Substitutions in a minibinder against a Bacilli phosphoesterase

The target was a phosphoesterase from Bacilli.

Target sequence: MQIVVMSDTHGDSHVIDQVRGFYPHVETMIHCGDSELPFSHAALDGMKKVRGNCDLDKAFPEEIIVQVGDAALFVTHGHLFNVKSSMLALLYRAKEVDAHIVCFGHSHLLGAEMIDDVLFINPGSLLKPRGGNEKSFAVIDIQASYYQVDFFTENNDRLSTHTFVRA

Starting binder sequence: MRISIPGSELDSAEKLMAFLLRQNFSEKVARTLIEVVEIAAEKGEDLVFYSRSGGRNRRVTVYFDRDGRIKELIIEELN

A model of the two together, with the target as the first chain:
């Protein structure tokens, strides 16, 4: 089962539409916050979406749990968990809610890491990437025994691929 | 620690399984790795596989030749 994850688009609705257009058959699409668009904006329609620190619209929830098959995804922007300094608070929250996967943003730094059997994914930013990275989003393929995480540019060119064994 | 093995020593699923068990991967993890090796081979894509078991955090990288056969398999311990 595939999931598209993007974040930190900072007002660019065109890049959201472009990325969604590459994956017309994906049912679960996630925006990890700082869209800086109204909650009901057409580019965000049907997406699972959360409030980032730059989002003014309070209709966005601060965190959500998304069920995809047998996996629980915890989605939050990360600004409330100090993710630029440490993953510890976010890990604690993920364990409280029995999440298998955490999708977050805020730092604009793409990455995937397994910590204590929880997979942490930051898709990076489709507008203002940091750390010398390209503009990016992620695709997660959830299988019975493994997760595959691929990072792509805004033009759907693969940057990297990573496979994590499920506990 | 880093282990590299040429694909010529891993030219069947049986040999790959036996090698992985000798490297102290669990049978479950070894079966999963073989599954994803077969998928990556069909796609023509190198594989980067992460496993955490018994406090051993390891990365397995598999490079394929043009025919989809394993060219090299590398196991690295991570911190």
């Amino acid at each position: 089962m595939q999931i598209v994850v993007m974040s930190d688009t900072h007002g660019d609705s065109h890049v959201i539409d472009q990325v969604r257009g590459f994956y017309p058959h994906v049912e679960t699409m996630i925006h990890c916050g700082d869209s800086e668009l109204p909650f009901s904006h057409a580019a965000l329609d049907g997406m699972k979406k959360v409030r980032g620190n730059c989002d003014l619209d309070k209709a966005f929830p601060e965190e959500i749990i998304v069920q995809v098959g047998d996996a629980a995804l915890f989605v939050t922007h990360g600004h409330l968990f100090n993710v630029k300094s440490s993953m510890l608070a976010l890990l604690y929250r993920a364990k409280e809610v029995d999440a298998h996967i955490v999708c977050f943003g805020h730092s604009h730094l793409l990455g995937a890491e397994m910590i204590d059997d929880v997979l942490f994914i930051n898709p990076g930013s489709l507008l203002k990437p940091r750390g010398g990275n390209e503009k990016s989003f992620a695709v997660i393929d959830i299988q019975a025994s493994y997760y595959q995480v691929d990072f792509f540019t805004e033009n759907n060119d693969r940057l990297s691929t990573h496979t994590f064994v499920r506990a | 620690m880093r282990i590299s093995i040429p694909g010529s020593e891993l030219d069947s699923a049986e040999k790959l399984m036996a090698f992985l068990l000798r490297q102290n991967f669990s049978e479950k993890v070894a079966r999963t790795l073989i599954e994803v090796v077969e998928i990556a081979a069909e796609k023509g894509e190198d594989l980067v596989f992460y496993s955490r078991s018994g406090g051993r955090n390891r990365r397995v990288t598999v490079y394929f030749d043009r025919d989809g056969r394993i060219k090299e398999l590398i196991i690295e311990e991570l911190n």

All structures, and every verdict on whether a change helped, hurt or preserved binding, were computed rather than measured.

Design 1. With T32P/L47Q/R52K made in the starting binder, predicted binding was severely compromised. Binder T32, in helix 2, had rested against target S145 and Y146, while L47 and R52, in binder strand 2, had only grazed target T163 and D116, respectively. The variant could not be placed reliably on the target. Proline lacks the amide hydrogen a helix needs and was a plausible cause, though it was not tested alone. The starting binder remained the current lead.

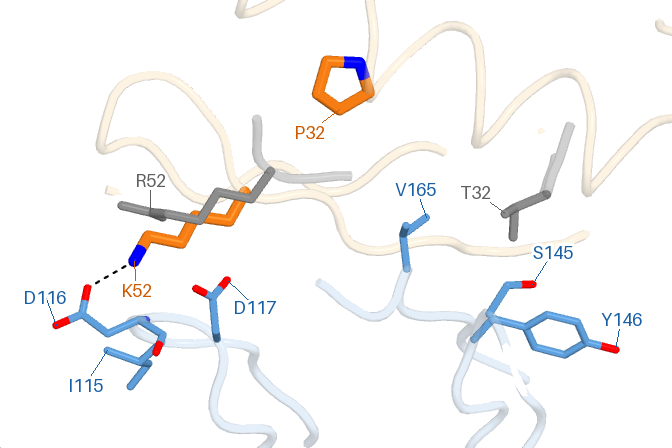
Binder R52K and T32P near target D116, S145 and Y146, with old side chains gray, new ones orange and target residues blue. Only one of the repeated predictions is pictured each time, with dashes for its possible hydrogen bonds; a bond that most other predictions lack is treated as absent in the text.

Design 2. E35Q/L47Y/F49V was annotated as making the binder bind far worse in the prediction. F49, in binder strand 2, had lain against target T163 and V165, whereas binder L47 and the helix 2 residue E35 had made only glancing contacts. No dependable complex emerged. Losing the phenyl ring might have mattered, but so might fitting a bulky tyrosine into the same strand.

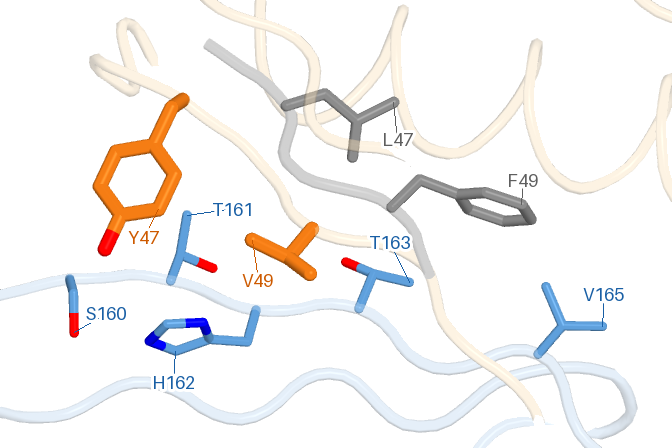
Binder F49V and L47Y beside target T161, H162, T163 and V165.

Design 3. Judged against the current lead, T32V/K43Q/E45R conferred essentially no change in predicted binding and was not kept. Binder V32, similar in shape to threonine, held on to target S145 and Y146 and added V165. Binder Q43 lost a faint contact with target Q148. In a binder loop, E45 had formed a salt bridge with target R158; arginine put a like charge there, but also packed against and hydrogen-bonded to target T161. Gains and losses may have cancelled.

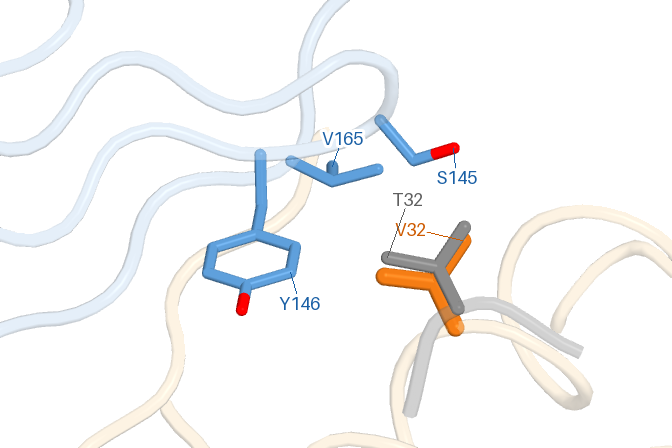
Binder T32V with target S145, Y146 and V165.

Design 4. Our model estimated that R52Y left binding about the same. Arginine in binder strand 2 had only brushed target D116, while tyrosine lay against it and formed a hydrogen bond. That bond may have done little more than replace one to water. The substitution was not carried forward.

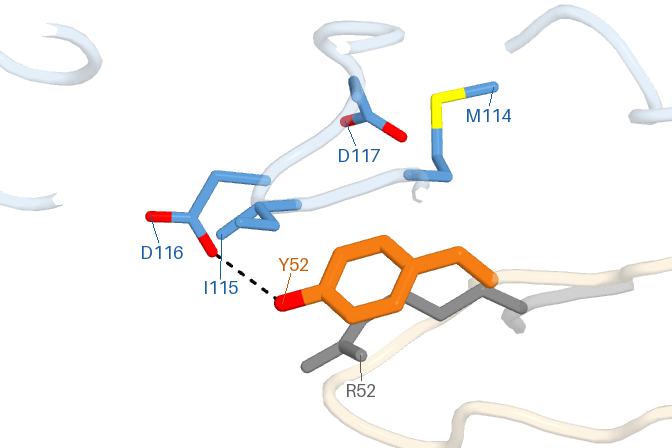
Binder R52Y with target M114, I115, D116 and D117.

Design 5. Under V36L/K43L/Y50K, the interface was predicted to become much weaker. In binder helix 2, V36 had sat against target Y146 and K43 had skimmed target Q148. Binder Y50 had paired its backbone with target T163 and V165, packed against target H162 and F164, and hydrogen-bonded to that histidine. No convincing bound arrangement was found. Lysine may have suited this aromatic patch poorly, or the longer leucine at 36 may have crowded the target.

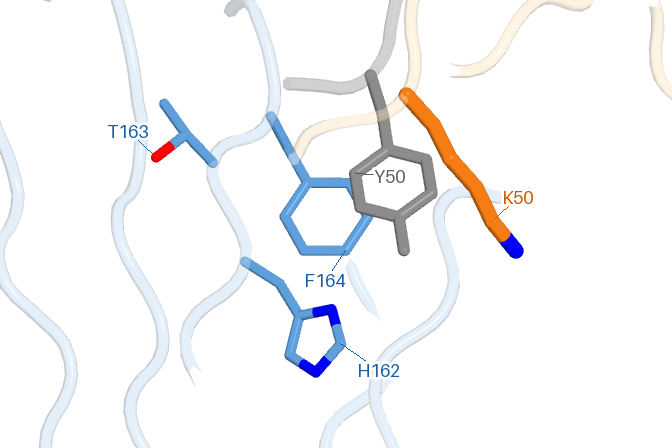
Binder Y50K with target H162, T163 and F164.

Design 6. Introduced into the current lead, S51A produced a gain in predicted binding. Serine in binder strand 2 had scarcely reached target V165. Alanine nestled against it, and binder T32 now met the same valine. The likely benefit was the removal of a hydroxyl that is costly to bury beside a nonpolar side chain. This design became the current lead.

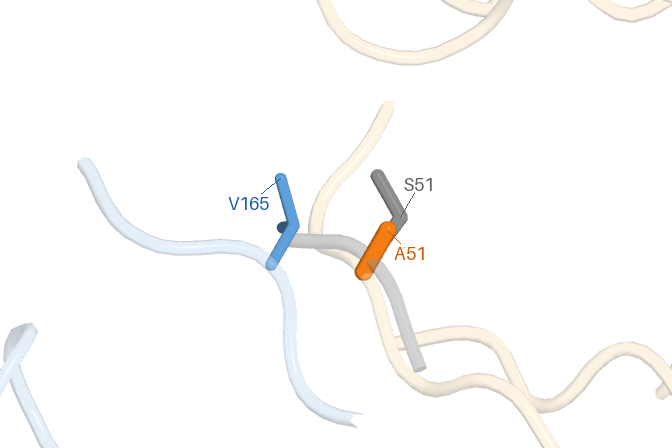
Binder S51A with target V165.

Design 7. With E45H/F49P/Y50W made, binding was expected to be badly compromised. Binder E45 had supplied the salt bridge to target R158, F49 the packing against target T163, and Y50 the backbone pairing with target T163 and V165. The variant had no trustworthy placement. Proline could have distorted the pairing strand, although the lost charge and the larger ring could also have contributed.

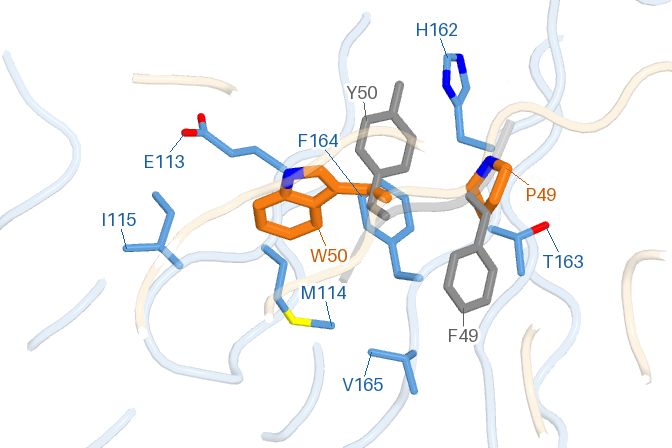
Binder Y50W and F49P near target M114, H162, T163, F164 and V165.

Design 8. The computed annotation for T32L/V36I/F49N was that it made the binder bind far worse. Binder T32 and V36 had both leaned on target Y146, and binder F49 on target T163. The new complex was too uncertain to read. Larger side chains on the helix may have pushed it away, and asparagine was probably a poor substitute for a nonpolar strand residue.

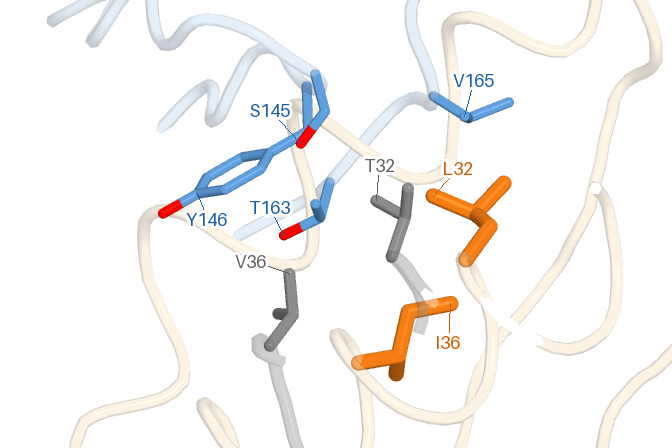
Binder T32L and V36I with target S145, Y146, T163 and V165.

Design 9. Judged against the current lead, T32H/V36L/V48Q conferred greatly diminished predicted binding, with no reliable docking. The same two helix positions were enlarged, and binder V48, whose backbone had bonded to target T163, became a residue less inclined to form a strand. Together with designs 5 and 8, this suggested limited room around target Y146, although no design isolated that effect.

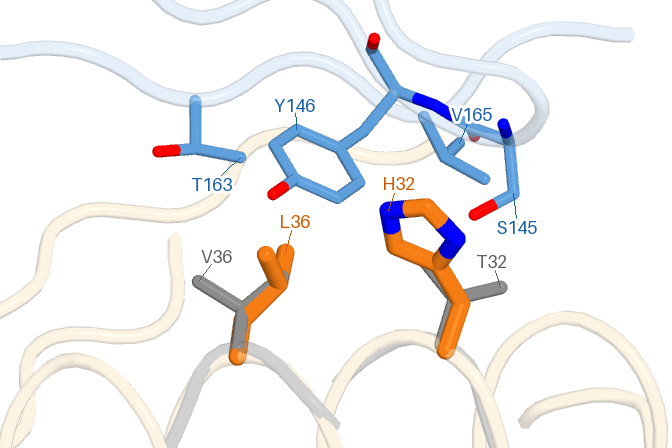
Binder T32H and V36L with target S145, Y146, T163 and V165.

Design 10. Our model estimated that K28F sharply diminished binding. K28, in binder helix 2, had hydrogen-bonded to the backbone of target A167, the last residue of the chain shown. With phenylalanine, the binder found no well-defined position. This single substitution implied that the site favored a flexible, positively charged hydrogen-bond donor over a nonpolar ring.

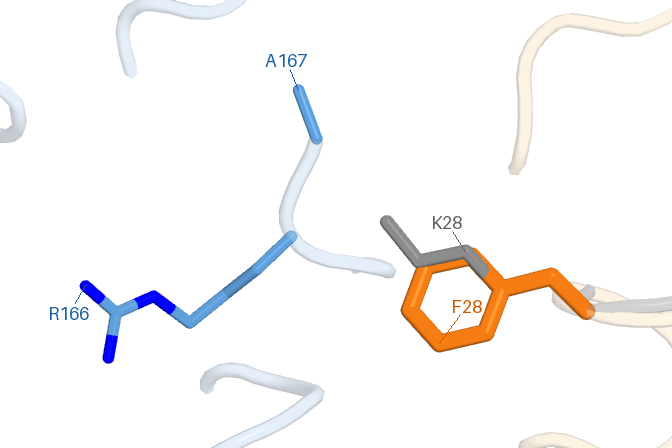
Binder K28F with target R166 and A167.

Design 11. Under L10I/K28R/R52K, the modelled interface became stronger. Binder R28 hydrogen-bonded to the backbone of target R166, where lysine had reached target A167. Binder positions 10, in a loop, and 52 had no persistent target contact before or after. Arginine keeps the charge and offers more donor groups, which made it a plausible contributor, but the three effects were not separated. All three were carried into the current lead.

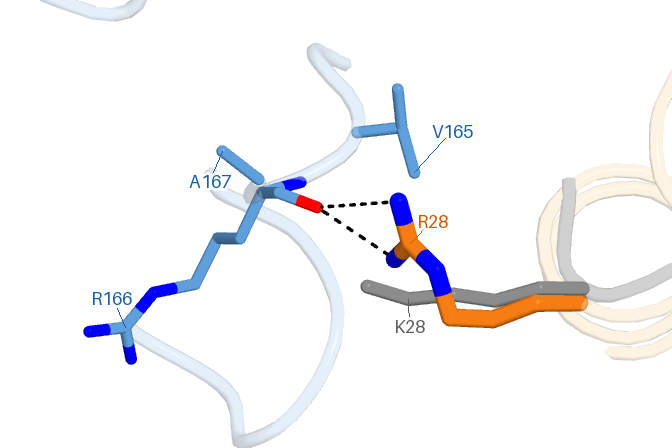
Binder K28R with target V165, R166 and A167.

Design 12. Introduced into the current lead, E42R/F49L/V60A produced a loss in predicted binding and was set aside. Binder L49 kept the contact with target T163 and added target V165, which binder V29 also gained. Binder positions 42, in helix 2, and 60, in strand 3, made no lasting contact in either form. The contacts did not explain the loss; the smaller alanine may have loosened the binder's own fold.

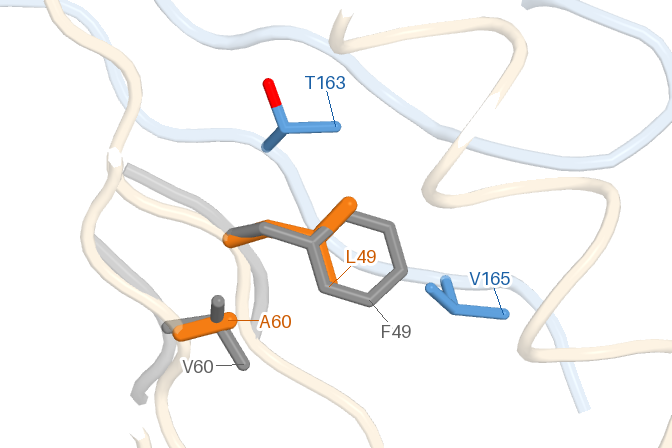
Binder F49L and V60A with target T163 and V165.

Design 13. With L33I/F49V/Y50V made, binding was predicted to improve, and this design became the current lead. Binder I33, in helix 2, lightly touched target V165, and binder V49 still met target T163. Binder V50 gave up target H162 but retained the backbone pairing and the packing against target F164. Elsewhere, binder V29 gained target V165, and N57, in binder strand 3, gained packing against target M114 and a hydrogen bond to the backbone of target D116. Binder E45 lost its salt bridge and V48 its backbone bond.

Valines favor strands, and the smaller side chains may have let the binder settle toward target M114. F49V had also been part of design 2, so valine there was evidently acceptable in at least some settings.

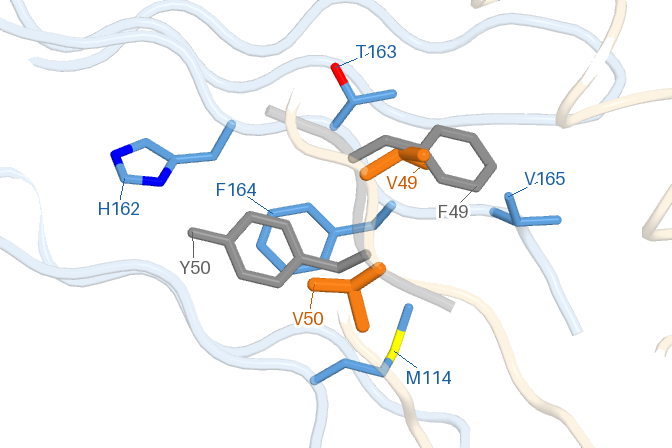
Binder Y50V and F49V with target M114, H162, T163, F164 and V165.

Design 14. E42R/V49L/V50Y was annotated as making the binder bind worse in the model, and was not kept. Binder R42 made no consistent contact, and L49 met target T163 as valine had. The restored tyrosine packed against target H162 again, and binder V36 and V48 engaged target T163, but binder N57 lost its hold on target M114 and D116. This partial reversal of design 13 suggested that the N57 contacts were worth more than those gained.

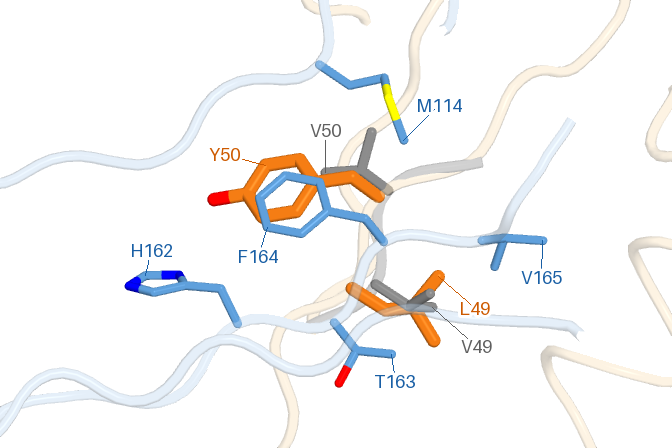
Binder V50Y and V49L with target M114, H162, T163, F164 and V165.

Design 15. Judged against the current lead, S4E/V49L/V50Y conferred greatly diminished predicted binding. The contacts shifted as in design 14, with binder N57 again leaving target M114 and D116, which cast further suspicion on the shared V49L/V50Y pair. Position 4, in binder strand 1, had no stable target contact as serine or glutamate, so the contacts did not account for the larger drop.

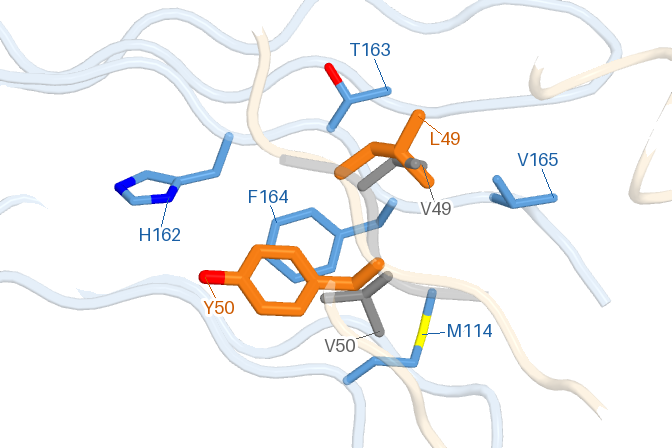
Binder V50Y and V49L beside target M114 and the stretch from H162 to V165.

The best design overall was design 13, which differed from the start by L10I/K28R/L33I/F49V/Y50V/S51A/R52K. It was predicted to bind far better than the starting binder, and its interface was modelled with confidence.

Final binder sequence: MRISIPGSEIDSAEKLMAFLLRQNFSERVARTIIEVVEIAAEKGEDLVVVAKSGGRNRRVTVYFDRDGRIKELIIEELN

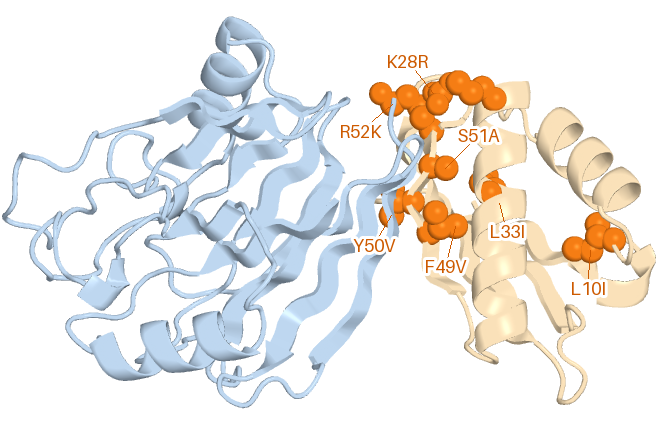
The whole final complex, with the target pale blue, the binder pale orange and side chains that differ from the start as orange spheres.

The predictions favored a binder that paired a strand with target T163 to V165 and surrounded target V165 with compact side chains. Binder position 50 carried the backbone pairing and packed against target F164, flanked by position 49 on target T163 and position 51 on target V165. Valine, valine and alanine at 49 to 51 made the best combination tried, with only the alanine's benefit shown in isolation. On binder helix 2, V29, T32 and V36 covered target V165, S145 and Y146, and valine also appeared acceptable at 32.

Around this core, the predictions favored polar side chains that could reach the target backbone: arginine or lysine at binder position 28 for target R166 and A167, and binder N57 for target D116, with packing against target M114. The final model also showed binder K52 bonding to the backbone of target D116 and forming a salt bridge with target D117, and binder E35 bonding to target S145, though the value of these contacts was not isolated. The salt bridge to target R158 appeared dispensable.

The predictions disfavored phenylalanine at binder position 28. On the weaker evidence of combined substitutions, they also argued against proline in the contacting helix or strand, larger residues at 32 and 36, asparagine at 49, lysine at 50, and leucine with tyrosine in place of the valines at 49 and 50.